Worked problems in nanobody design against an actinomycete monooxygenase

The target is an antibiotic biosynthesis monooxygenase from Actinomycetes; the sequence may be one domain of it: MPTVVATIWPKAEHRQAVVDVFRAVVPKVHEEDGCELYALHEADDRLVLVEQWTSGDALQAHLDGPTIVELNAGLNGRTERQADVVIMSPVPLGDPGKGVVVG
The binder is a nanobody, the first incumbent, numbered like the target straight along the chain shown: EVQLVESGGGLVQPGGSLRLSCAASGFTFSTSAMAWFRQAPGKEREGVSGIHTKNDSTYYADSVKGRFTISSDNAKNTVYLQMNSLRPEDTAVYYCARLDIEKNGGTYSFFNWYWGKGTLVTVSS

The predicted pose of the binder on its target:
């Protein structure tokens, strides 16, 4: 069950436009098979997406799907740098409700 | 080296049709995220349509939905954009683009667009 953290650095003048792209795309991603979590978070200078997928195959289907193209087309020219994407496996520790990301 | 070569642009009257082609090389085409963008004079480059060649999943910008159709041919390593019911506001340079999604042992992916040189579409009476 892969966990993904994606970091996006919007240009200051485009922050709201980037959030608006996610407003259009996030509901579509939530309809994709195997999407357990796809949650956008905001910090001072970046946006962070926390994701959970049922399997590597579900994640690959997402990466092969239309929402990735739509998202990245909408982000084009609106970011300070390319997105940083980390695909991770859980290291279950302690309380299962607190020690792993749940969708 | 990634190469994307667009063709099929030209002058067409409002209501007319054109078919754009993008011949691709330098990467595995059959598992690629591909898109068409356009840029009109004085405007930002905008996404028009996208396709994933593995499963033919597609998306369309609202402004072209119902009028434009994206498709691919894995045997020819080519992406097409069929543009129907063209309007003057469709006038732009159209770019074929490939989204690079690198997977390195499952620890990093990052996204980079590779661009063709573009083909001009002019819709005018």
């Amino acid at each position: 069950m892969p966990t993904v953290v994606a970091t996006i650095w919007p240009k200051a003048e485009h922050r709201q436009a980037v959030v608006d792209v996610f407003r259009a795309v996030v509901p579509k991603v939530h309809e994709e098979d195997g999407c357990e979590l796809y949650a956008l978070h905001e910090a001072d200078d970046r946006l962070v997406l926390v994701e959970q997928w049922t399997s590597g195959d579900a994640l690959q289907a997402h990466l092969d799907g239309p929402t990735i193209v739509e998202l990245n087309a909408g982000l084009n020219g609106r970011t300070e740098r390319q997105a940083d994407v980390v695909i991770m496996s859980p290291v279950p520790l302690g309380d299962p409700g607190k020690g792993v990301v749940v969708g | 080296e990634v190469q994307l070569v667009e063709s099929g642009g030209g002058l067409v009257q409002p209501g007319g049709s054109l078919r754009l082609s993008c011949a691709a090389s330098g990467f595995t085409f059959s598992t690629s995220a591909m898109a068409w963008f356009r840029q009109a004079p004085g405007k930002e480059r905008e996404g028009v349509s996208g396709i994933h060649t593995k499963n033919d999943s597609t998306y369309y910008a609202d402004s072209v939905k119902g009028r434009f159709t994206i498709s691919s041919d894995n045997a020819k390593n080519t992406v097409y954009l069929q543009m129907n019911s063209l309007r003057p506001e469709d006038t732009a340079v159209y770019y074929c683009a490939r989204l690079d999604i690198e997977k390195n042992g499952g620890t990093y992916s990052f996204f980079n667009w590779y661009w063709g040189k573009g083909t001009l579409v002019t819709v005018s009476s």
Structures and outcomes alike are computed, not measured: no assay stands behind any verdict here, and whether any of these designs really binds is unknown.

Q: K54 in the binder's CDR2 forms a salt bridge with the target's D64, and L99 in CDR3 packs against the target's helix residue N72. With respect to the target, is the K54D/L99I design predicted to improve on the incumbent?

A: No, a large step backward is predicted. The model finds no placement of this design that can be trusted, so no new contacts can be read. One likely factor is charge: K54D sets a negative side chain where a positive one had faced D64. L99I changes at the same time, so the blame can't be divided. The incumbent stays.

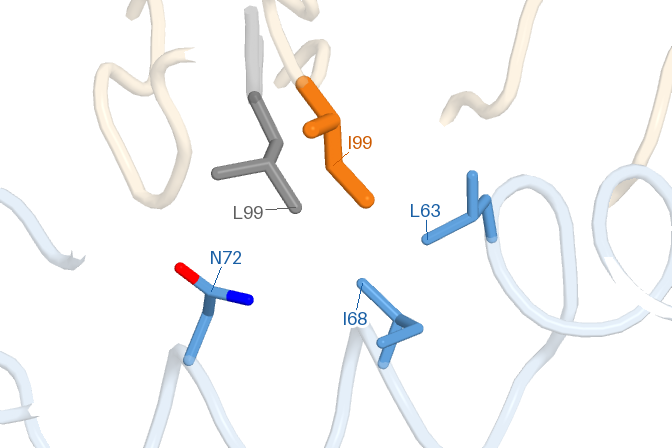
Close-up of L99I, with the old side chain in gray, the new one in orange and the target's L63, I68 and N72 in blue. Here and below, any dashes link polar atoms that lie close in one sampled model; the discussion ignores those that don't recur across predictions.

Q: G50 in CDR2 only grazes the target's V69, while F111 in CDR3 packs on the target's N72 and V85. Would swapping the incumbent for the G50F/F111Y design improve predicted binding?

A: No, it is a severe predicted setback, again without a reliable pose. G50F puts a large ring where there was no side chain at all, and F111Y adds a polar hydroxyl to a ring resting partly on a valine. Crowding at position 50 is a plausible cause, but the pair doesn't separate the two. The incumbent stays.

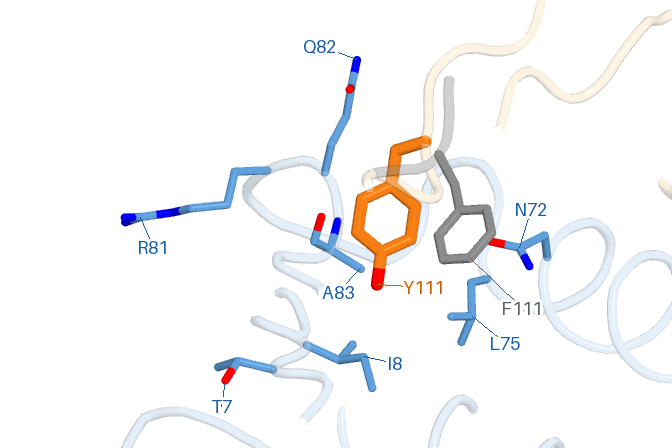
Close-up of F111Y, the variant laid onto the earlier design's pose, near the target's N72, Q82 and A83.

Q: A33 in CDR1 lies at the edge of the contact with the target's V69, and L99 packs on the target's N72. Does A33E/L99Y raise, lower or preserve predicted binding?

A: It lowers it, by a large margin, and the bound arrangement can't be resolved. A33E brings a charged side chain close to a greasy valine, a poor match in polarity and a possible reason. L99Y also adds bulk, and its share is unknown. The incumbent stays.

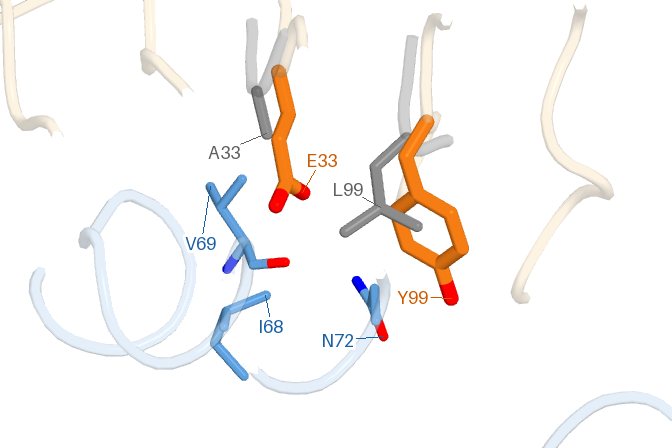
Close-up of A33E and L99Y beside the target's I68, V69 and N72.

Q: S57 in CDR2 packs on the target's P66. W113 in CDR3 packs on the target's N72 and also forms an H-bond to that residue's backbone. Is the S57Y/W113L design predicted to be an improvement on the incumbent?

A: No, it is predicted to be far worse, with no dependable view of the interface. Leucine can't form the side-chain H-bond that W113 makes, which may explain much of the loss. S57Y enlarges a small residue in the same design, so this remains an inference. The incumbent stays.

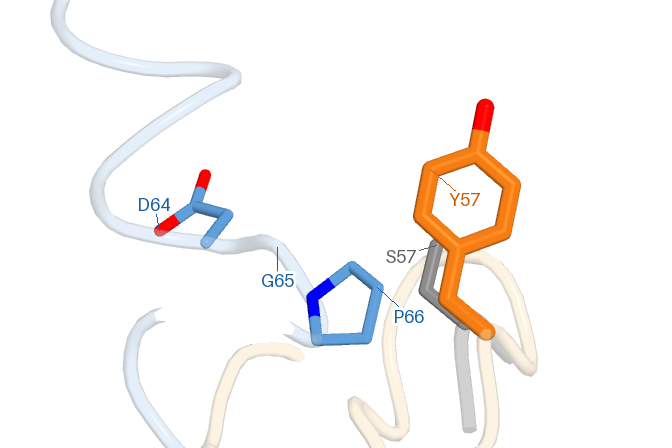
Close-up of S57Y near the target's D64, G65 and P66.

Q: L99 packs on the target's N72, and its CDR3 neighbor F110 makes only marginal contact with the target's Q82 and A83. Would replacing the incumbent with the L99I/F110L design strengthen the predicted hit?

A: No, a large setback is predicted, and the complex has no trustworthy geometry. Both mutations keep the side chains greasy, so polarity doesn't account for the result, and without a pose the contacts don't either. The incumbent stays.

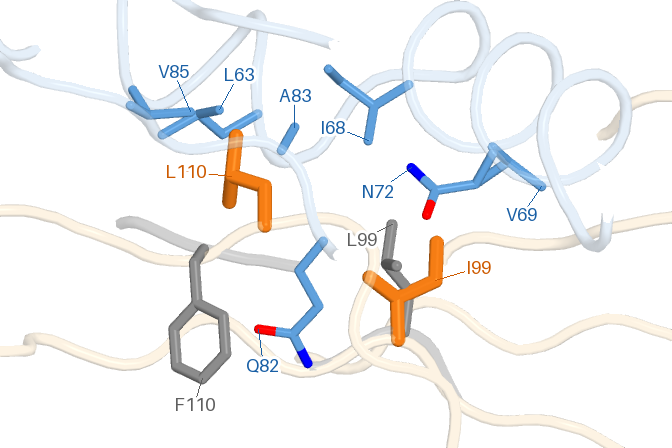
Close-up of F110L and L99I near the target's L63, N72, Q82 and A83.

Q: S109 in CDR3 packs on the target's V85 and pairs with it backbone to backbone, while N112 forms an H-bond to the target's Q82. Does S109N/N112L raise, lower or preserve predicted binding?

A: It roughly preserves it. N109 only skims Q82 and A83, and L112 has no lasting contact. Y108 gives up its packing on the target's V86, but its backbone now pairs with V85, and G106 pairs with the target's I87. These new backbone H-bonds probably offset what is lost. A tie doesn't displace the incumbent, so neither mutation is kept.

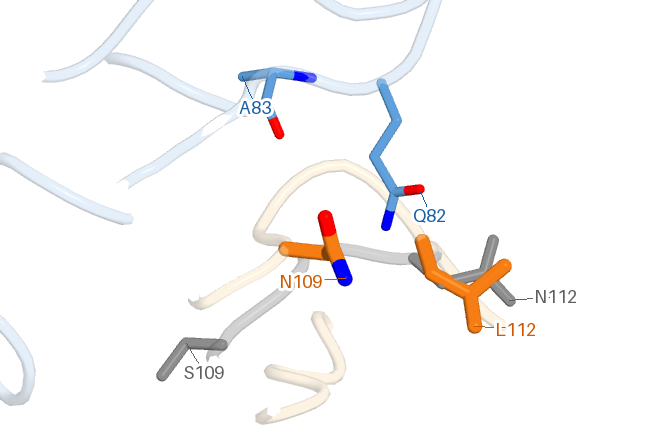
Close-up of S109N and N112L, the old binder laid onto the new pose, near the target's Q82 and A83.

Q: Y59 in CDR2 packs on the target's helix residues V69 and E70. With Y59H as the only mutation, is the design predicted to beat the incumbent?

A: No, it is predicted to be much worse, and the model reaches no firm pose. Because nothing else changes, the loss belongs to this mutation. Histidine is smaller and more polar than tyrosine, so it probably covers V69 less well. The incumbent stays.

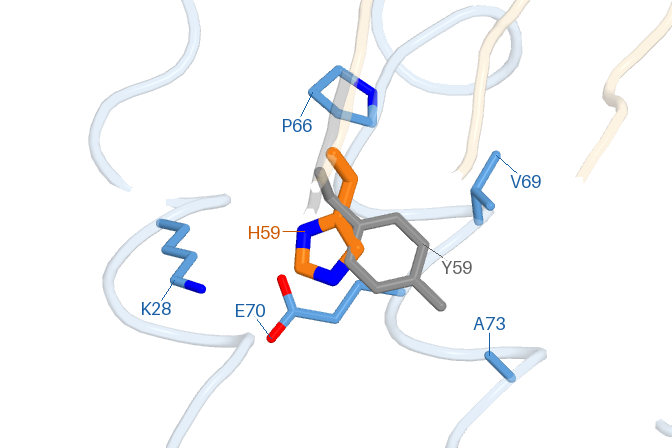
Close-up of Y59H near the target's P66, V69, E70 and A73.

Q: G50 sits at the margin of the target's V69, and L99 packs on the target's N72. Would the G50V/L99D design be a predicted gain over the incumbent?

A: No, a steep setback is predicted, once more with no usable pose. L99D swaps a greasy side chain for a charged one, a likely problem at a packing position. G50V adds bulk at the same time, so the cause isn't isolated. The incumbent stays.

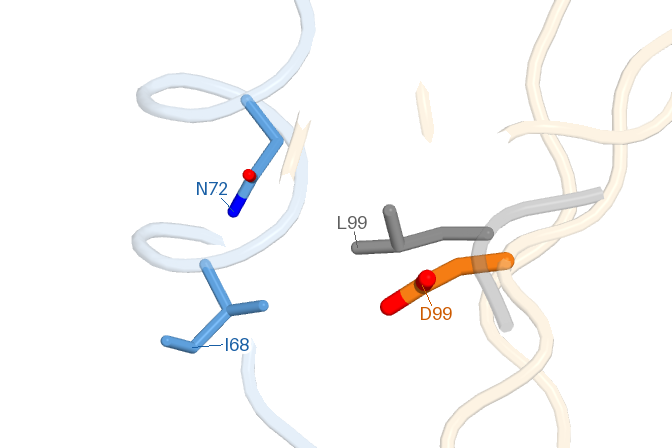
Close-up of L99D, the variant laid onto the earlier design's pose, near the target's I68 and N72.

Q: N104 in CDR3 has no steady contact with the target, and N112 forms an H-bond to the target's Q82. Does N104D/N112D raise, lower or preserve predicted binding?

A: It raises it, plainly. Neither new aspartate holds a steady contact, and the H-bond to Q82 is gone. The gains are elsewhere: backbone H-bonds from G106 to the target's I87 and from Y108 to V85, plus W113 packing on A73. H52 loses its H-bond to the backbone of D64, and Y108 its packing on V86. The added strand pairing may explain the gain, though how the mutations bring it about is unclear. Both are carried forward in the new incumbent.

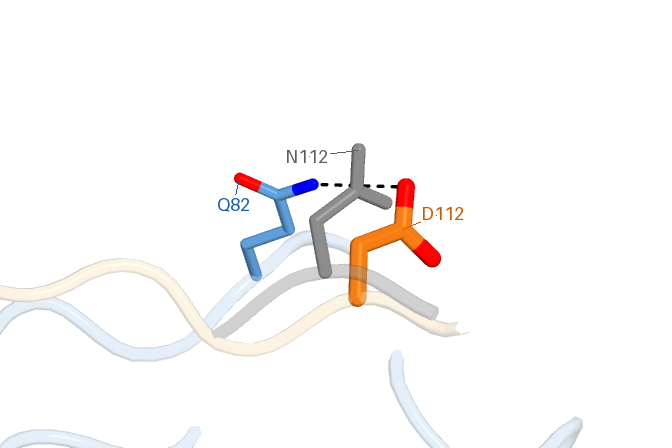
Close-up of N112D near the target's Q82.

Q: In this incumbent, H52 in CDR2 packs on the target's D64. With H52Q as the only mutation, is the design predicted to improve on it?

A: Yes, by a wide margin. Q52 forms H-bonds to the backbone of the target's L63 and G65, and packs on D64, G65 and V69. Nearby, K54 now packs on D64 and Y59 on A73. Glutamine's flexible, polar side chain seems to suit this exposed stretch of target backbone. The mutation stands alone, so it earns the credit, and H52Q joins the incumbent.

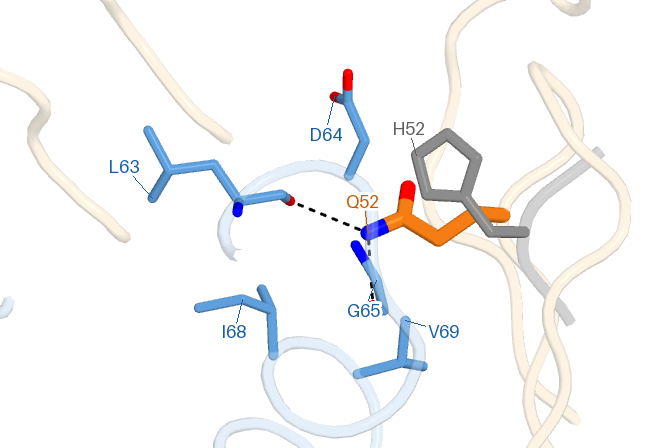
Close-up of H52Q near the target's L63, D64, G65 and V69.

Q: Y108 packs on the target's L63 and I87 and pairs with V85 through its backbone. W113 packs on N72, A73 and N76, with an H-bond to the backbone of N72. Would the Y108P/W113F design improve the predicted hit?

A: No, it is a large predicted setback. P108 touches only L63, and F113 keeps its packing but loses its H-bond. G106 also stops pairing with I87, and S57 and S109 lose H-bonds to D64 and D84. New packing by S57 on G65 and F111 on A83 doesn't make up for this. Proline is poorly suited to backbone pairing, a likely contributor, though W113F may matter too. The incumbent stays.

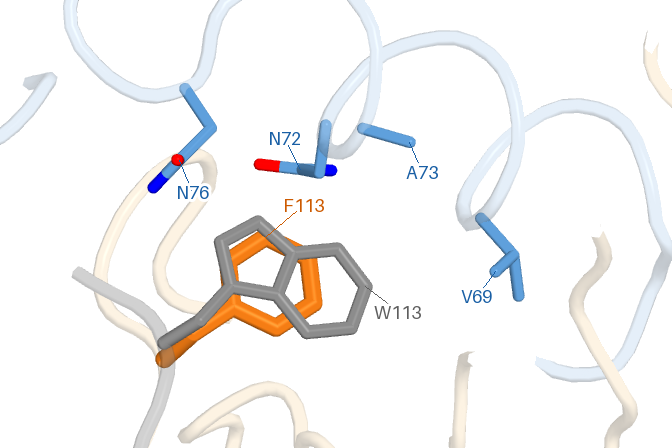
Close-up of W113F near the target's V69, N72, A73 and N76.

Q: E102 in CDR3 has no steady contact with the target, and S109 forms an H-bond to the target's D84. Does E102R/S109I raise, lower or preserve predicted binding?

A: It raises it, plainly. I109 packs on the target's L63, V85 and I87 and pairs with V85 through its backbone, while R102 still touches nothing steadily. K103 gains an H-bond to Q60, Y108 packs on V86, and T107 takes over from G106 in pairing with I87. K54 loses its packing on D64, and S57 its H-bond to that residue's backbone. A greasy side chain among greasy target residues is the likeliest reason, but the mutations aren't tested apart. Both join the incumbent.

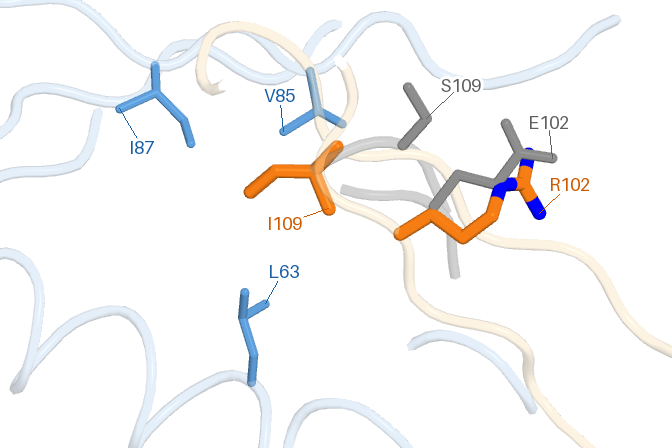
Close-up of S109I and E102R, the old binder laid onto the new pose, near the target's L63, V85 and I87.

Q: D112, carried in the incumbent, only brushes the target's Q82. Is the D112E design, with that single mutation, predicted to be an improvement?

A: No, the two are roughly equal. E112 has no steady contact with the target. The charge is unchanged and little contact was at stake, which fits the tie. The incumbent keeps D112.

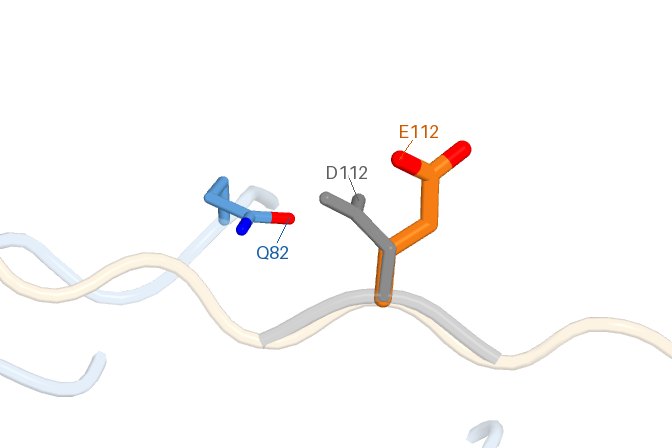
Close-up of D112E near the target's Q82.

Q: S57 packs on the target's P66, and Y108 packs on the target's V86. Would moving from the incumbent to the S57M/Y108N design improve predicted binding?

A: No, it is a lateral change. M57 still packs on P66. N108 gives up V86 but forms an H-bond to the backbone of V85, a polar contact that may pay for the lost packing. The incumbent stays.

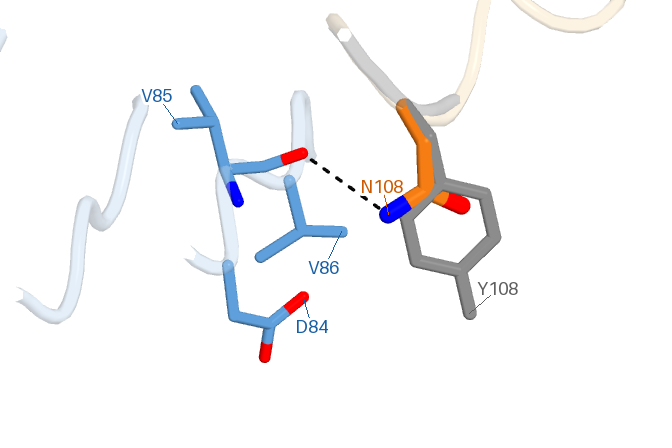
Close-up of Y108N near the target's D84, V85 and V86.

Q: Y59 now packs on the target's V69, E70 and A73, and L99 packs on N72. Does Y59L/L99E raise, lower or preserve predicted binding?

A: It lowers it, by a large margin. L59 packs on P66, V69 and E70 but no longer on A73. E99 packs on N72 and adds an H-bond to it. Around them, Q52 gains an H-bond to the backbone of D64 but leaves V69, N55 loses its own H-bond to that backbone, and F111 shifts from I68 to V85. Losing the aromatic ring at 59 may be costly, though L99E could share the blame. The incumbent stays.

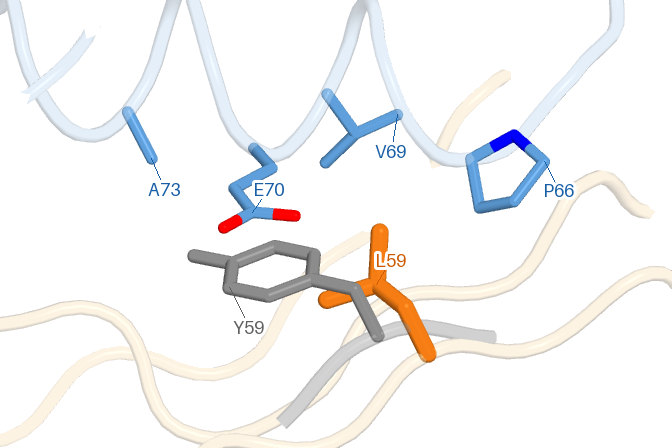
Close-up of Y59L near the target's P66, V69, E70 and A73.

Q: M34 in CDR1 lightly meets the target's V69, and L99 packs on N72. Is the M34Y/L99Y design predicted to outdo the incumbent?

A: No, it is predicted to be plainly worse. Y34 does no more than M34 did. Y99 packs on V69 and N72 and forms an H-bond to N72, yet F111 loses its packing on L63 and W113 its H-bond to the backbone of N72. The added bulk probably disturbs these neighbors, though which tyrosine is responsible is unknown. The incumbent stays.

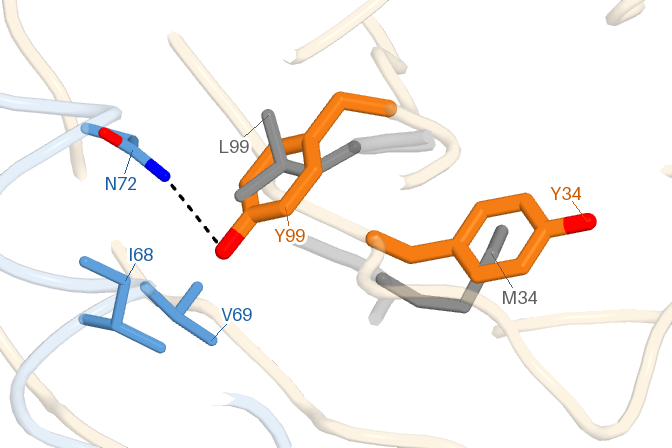
Close-up of L99Y and M34Y near the target's I68, V69 and N72.

Q: S57 packs on the target's P66. Would S57T, made alone, turn the incumbent into a better predicted hit?

A: No, it is a sideways move. T57 packs on P66 just as serine does. The two side chains are similar in size and polarity, which fits the tie. The incumbent keeps S57.

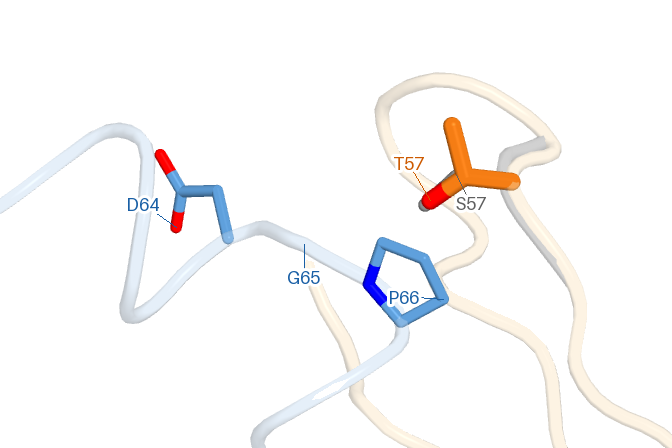
Close-up of S57T near the target's D64, G65 and P66.

Q: L99 packs on the target's N72, and Y108 packs on V86. Does L99M/Y108E raise, lower or preserve predicted binding?

A: It roughly preserves it. M99 reaches I68 and V69 as well as N72. E108 sits close to the target's D84, which has the same charge, and W113 loses both its H-bond to the backbone of N72 and its packing on N76. The wider greasy contact at 99 may balance these losses. The incumbent stays.

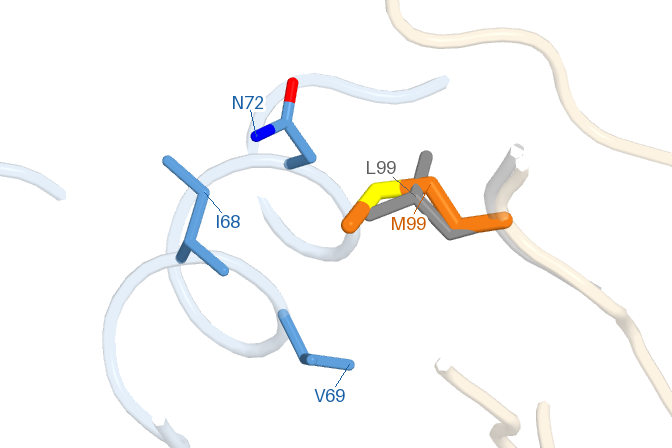
Close-up of L99M near the target's I68, V69 and N72.

Q: Q52 forms H-bonds to the backbone of the target's L63 and G65 and packs on D64, G65 and V69. I109 packs on L63, V85 and I87 and pairs with V85 through its backbone. Is the Q52L/I109N design predicted to improve on the incumbent?

A: No, a large step backward is predicted. L52 still packs on D64, G65 and V69, and adds P66, but its H-bonds are gone. N109 has no steady contact. K54 loses its salt bridge with D64, N55 its H-bond to the backbone of D64, and F111 its packing on L63. Leucine can't replace glutamine's polar contacts, a likely part of the loss, with I109N as the other candidate. The incumbent stays.

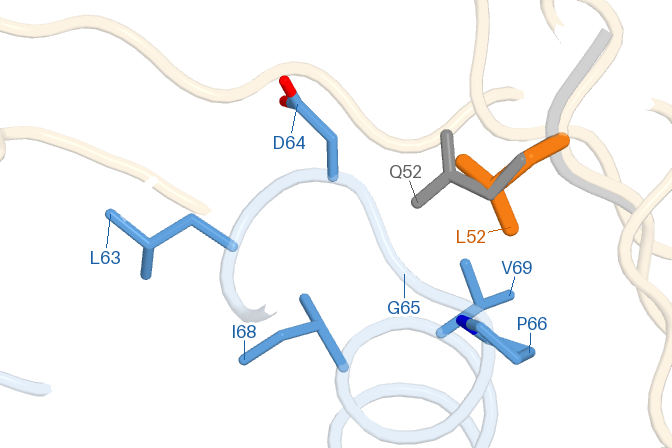
Close-up of Q52L near the target's L63, D64, G65 and V69.

The overall best is therefore the incumbent carrying N104D, N112D, H52Q, E102R and S109I, predicted to be far better than the starting design: EVQLVESGGGLVQPGGSLRLSCAASGFTFSTSAMAWFRQAPGKEREGVSGIQTKNDSTYYADSVKGRFTISSDNAKNTVYLQMNSLRPEDTAVYYCARLDIRKDGGTYIFFDWYWGKGTLVTVSS

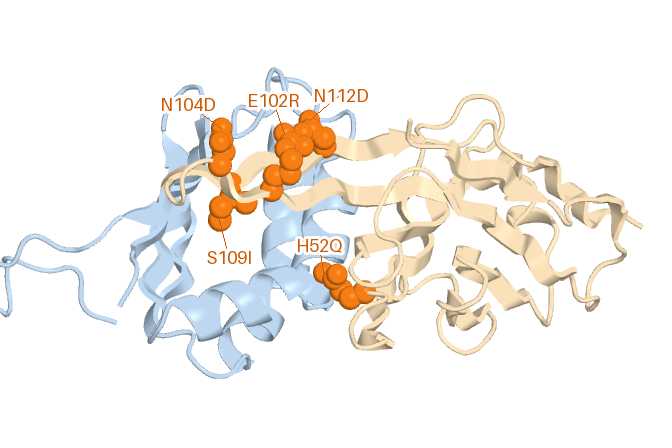
The whole final complex, with the target in pale blue, the binder in pale orange and the side chains that differ from the start as orange spheres.

What does this target want from a binder? The predictions favor a polar side chain at 52 that can reach the backbone of the target's L63 and G65; glutamine does this, and H52Q is the clearest single gain. Beside it, they favor keeping K54 opposite D64, though its reversal was tried only alongside L99I. Position 59 favors tyrosine against V69, E70 and A73: histidine alone is costly, and leucine fails in company with L99E.

In CDR3, position 109 appears to want a greasy side chain against L63, V85 and I87, with backbone pairing to the strand at V85 and I87 kept intact. Both tests of isoleucine there came with a partner, so some doubt remains. W113 is best left alone, since leucine and phenylalanine each appear in much weaker designs, again with partners. At 99, leucine is the safe choice and methionine is tolerated; isoleucine, tyrosine and acidic residues all occur in losing pairs.

Other positions are more forgiving. Threonine at 57 changes little, and so does methionine there when paired with Y108N. Position 108 accepts asparagine or glutamate in tied designs, but proline appears in a poor one. Position 112 takes aspartate or glutamate equally well. The predictions advise against adding bulk at G50 or a charge at A33, though neither was tested alone.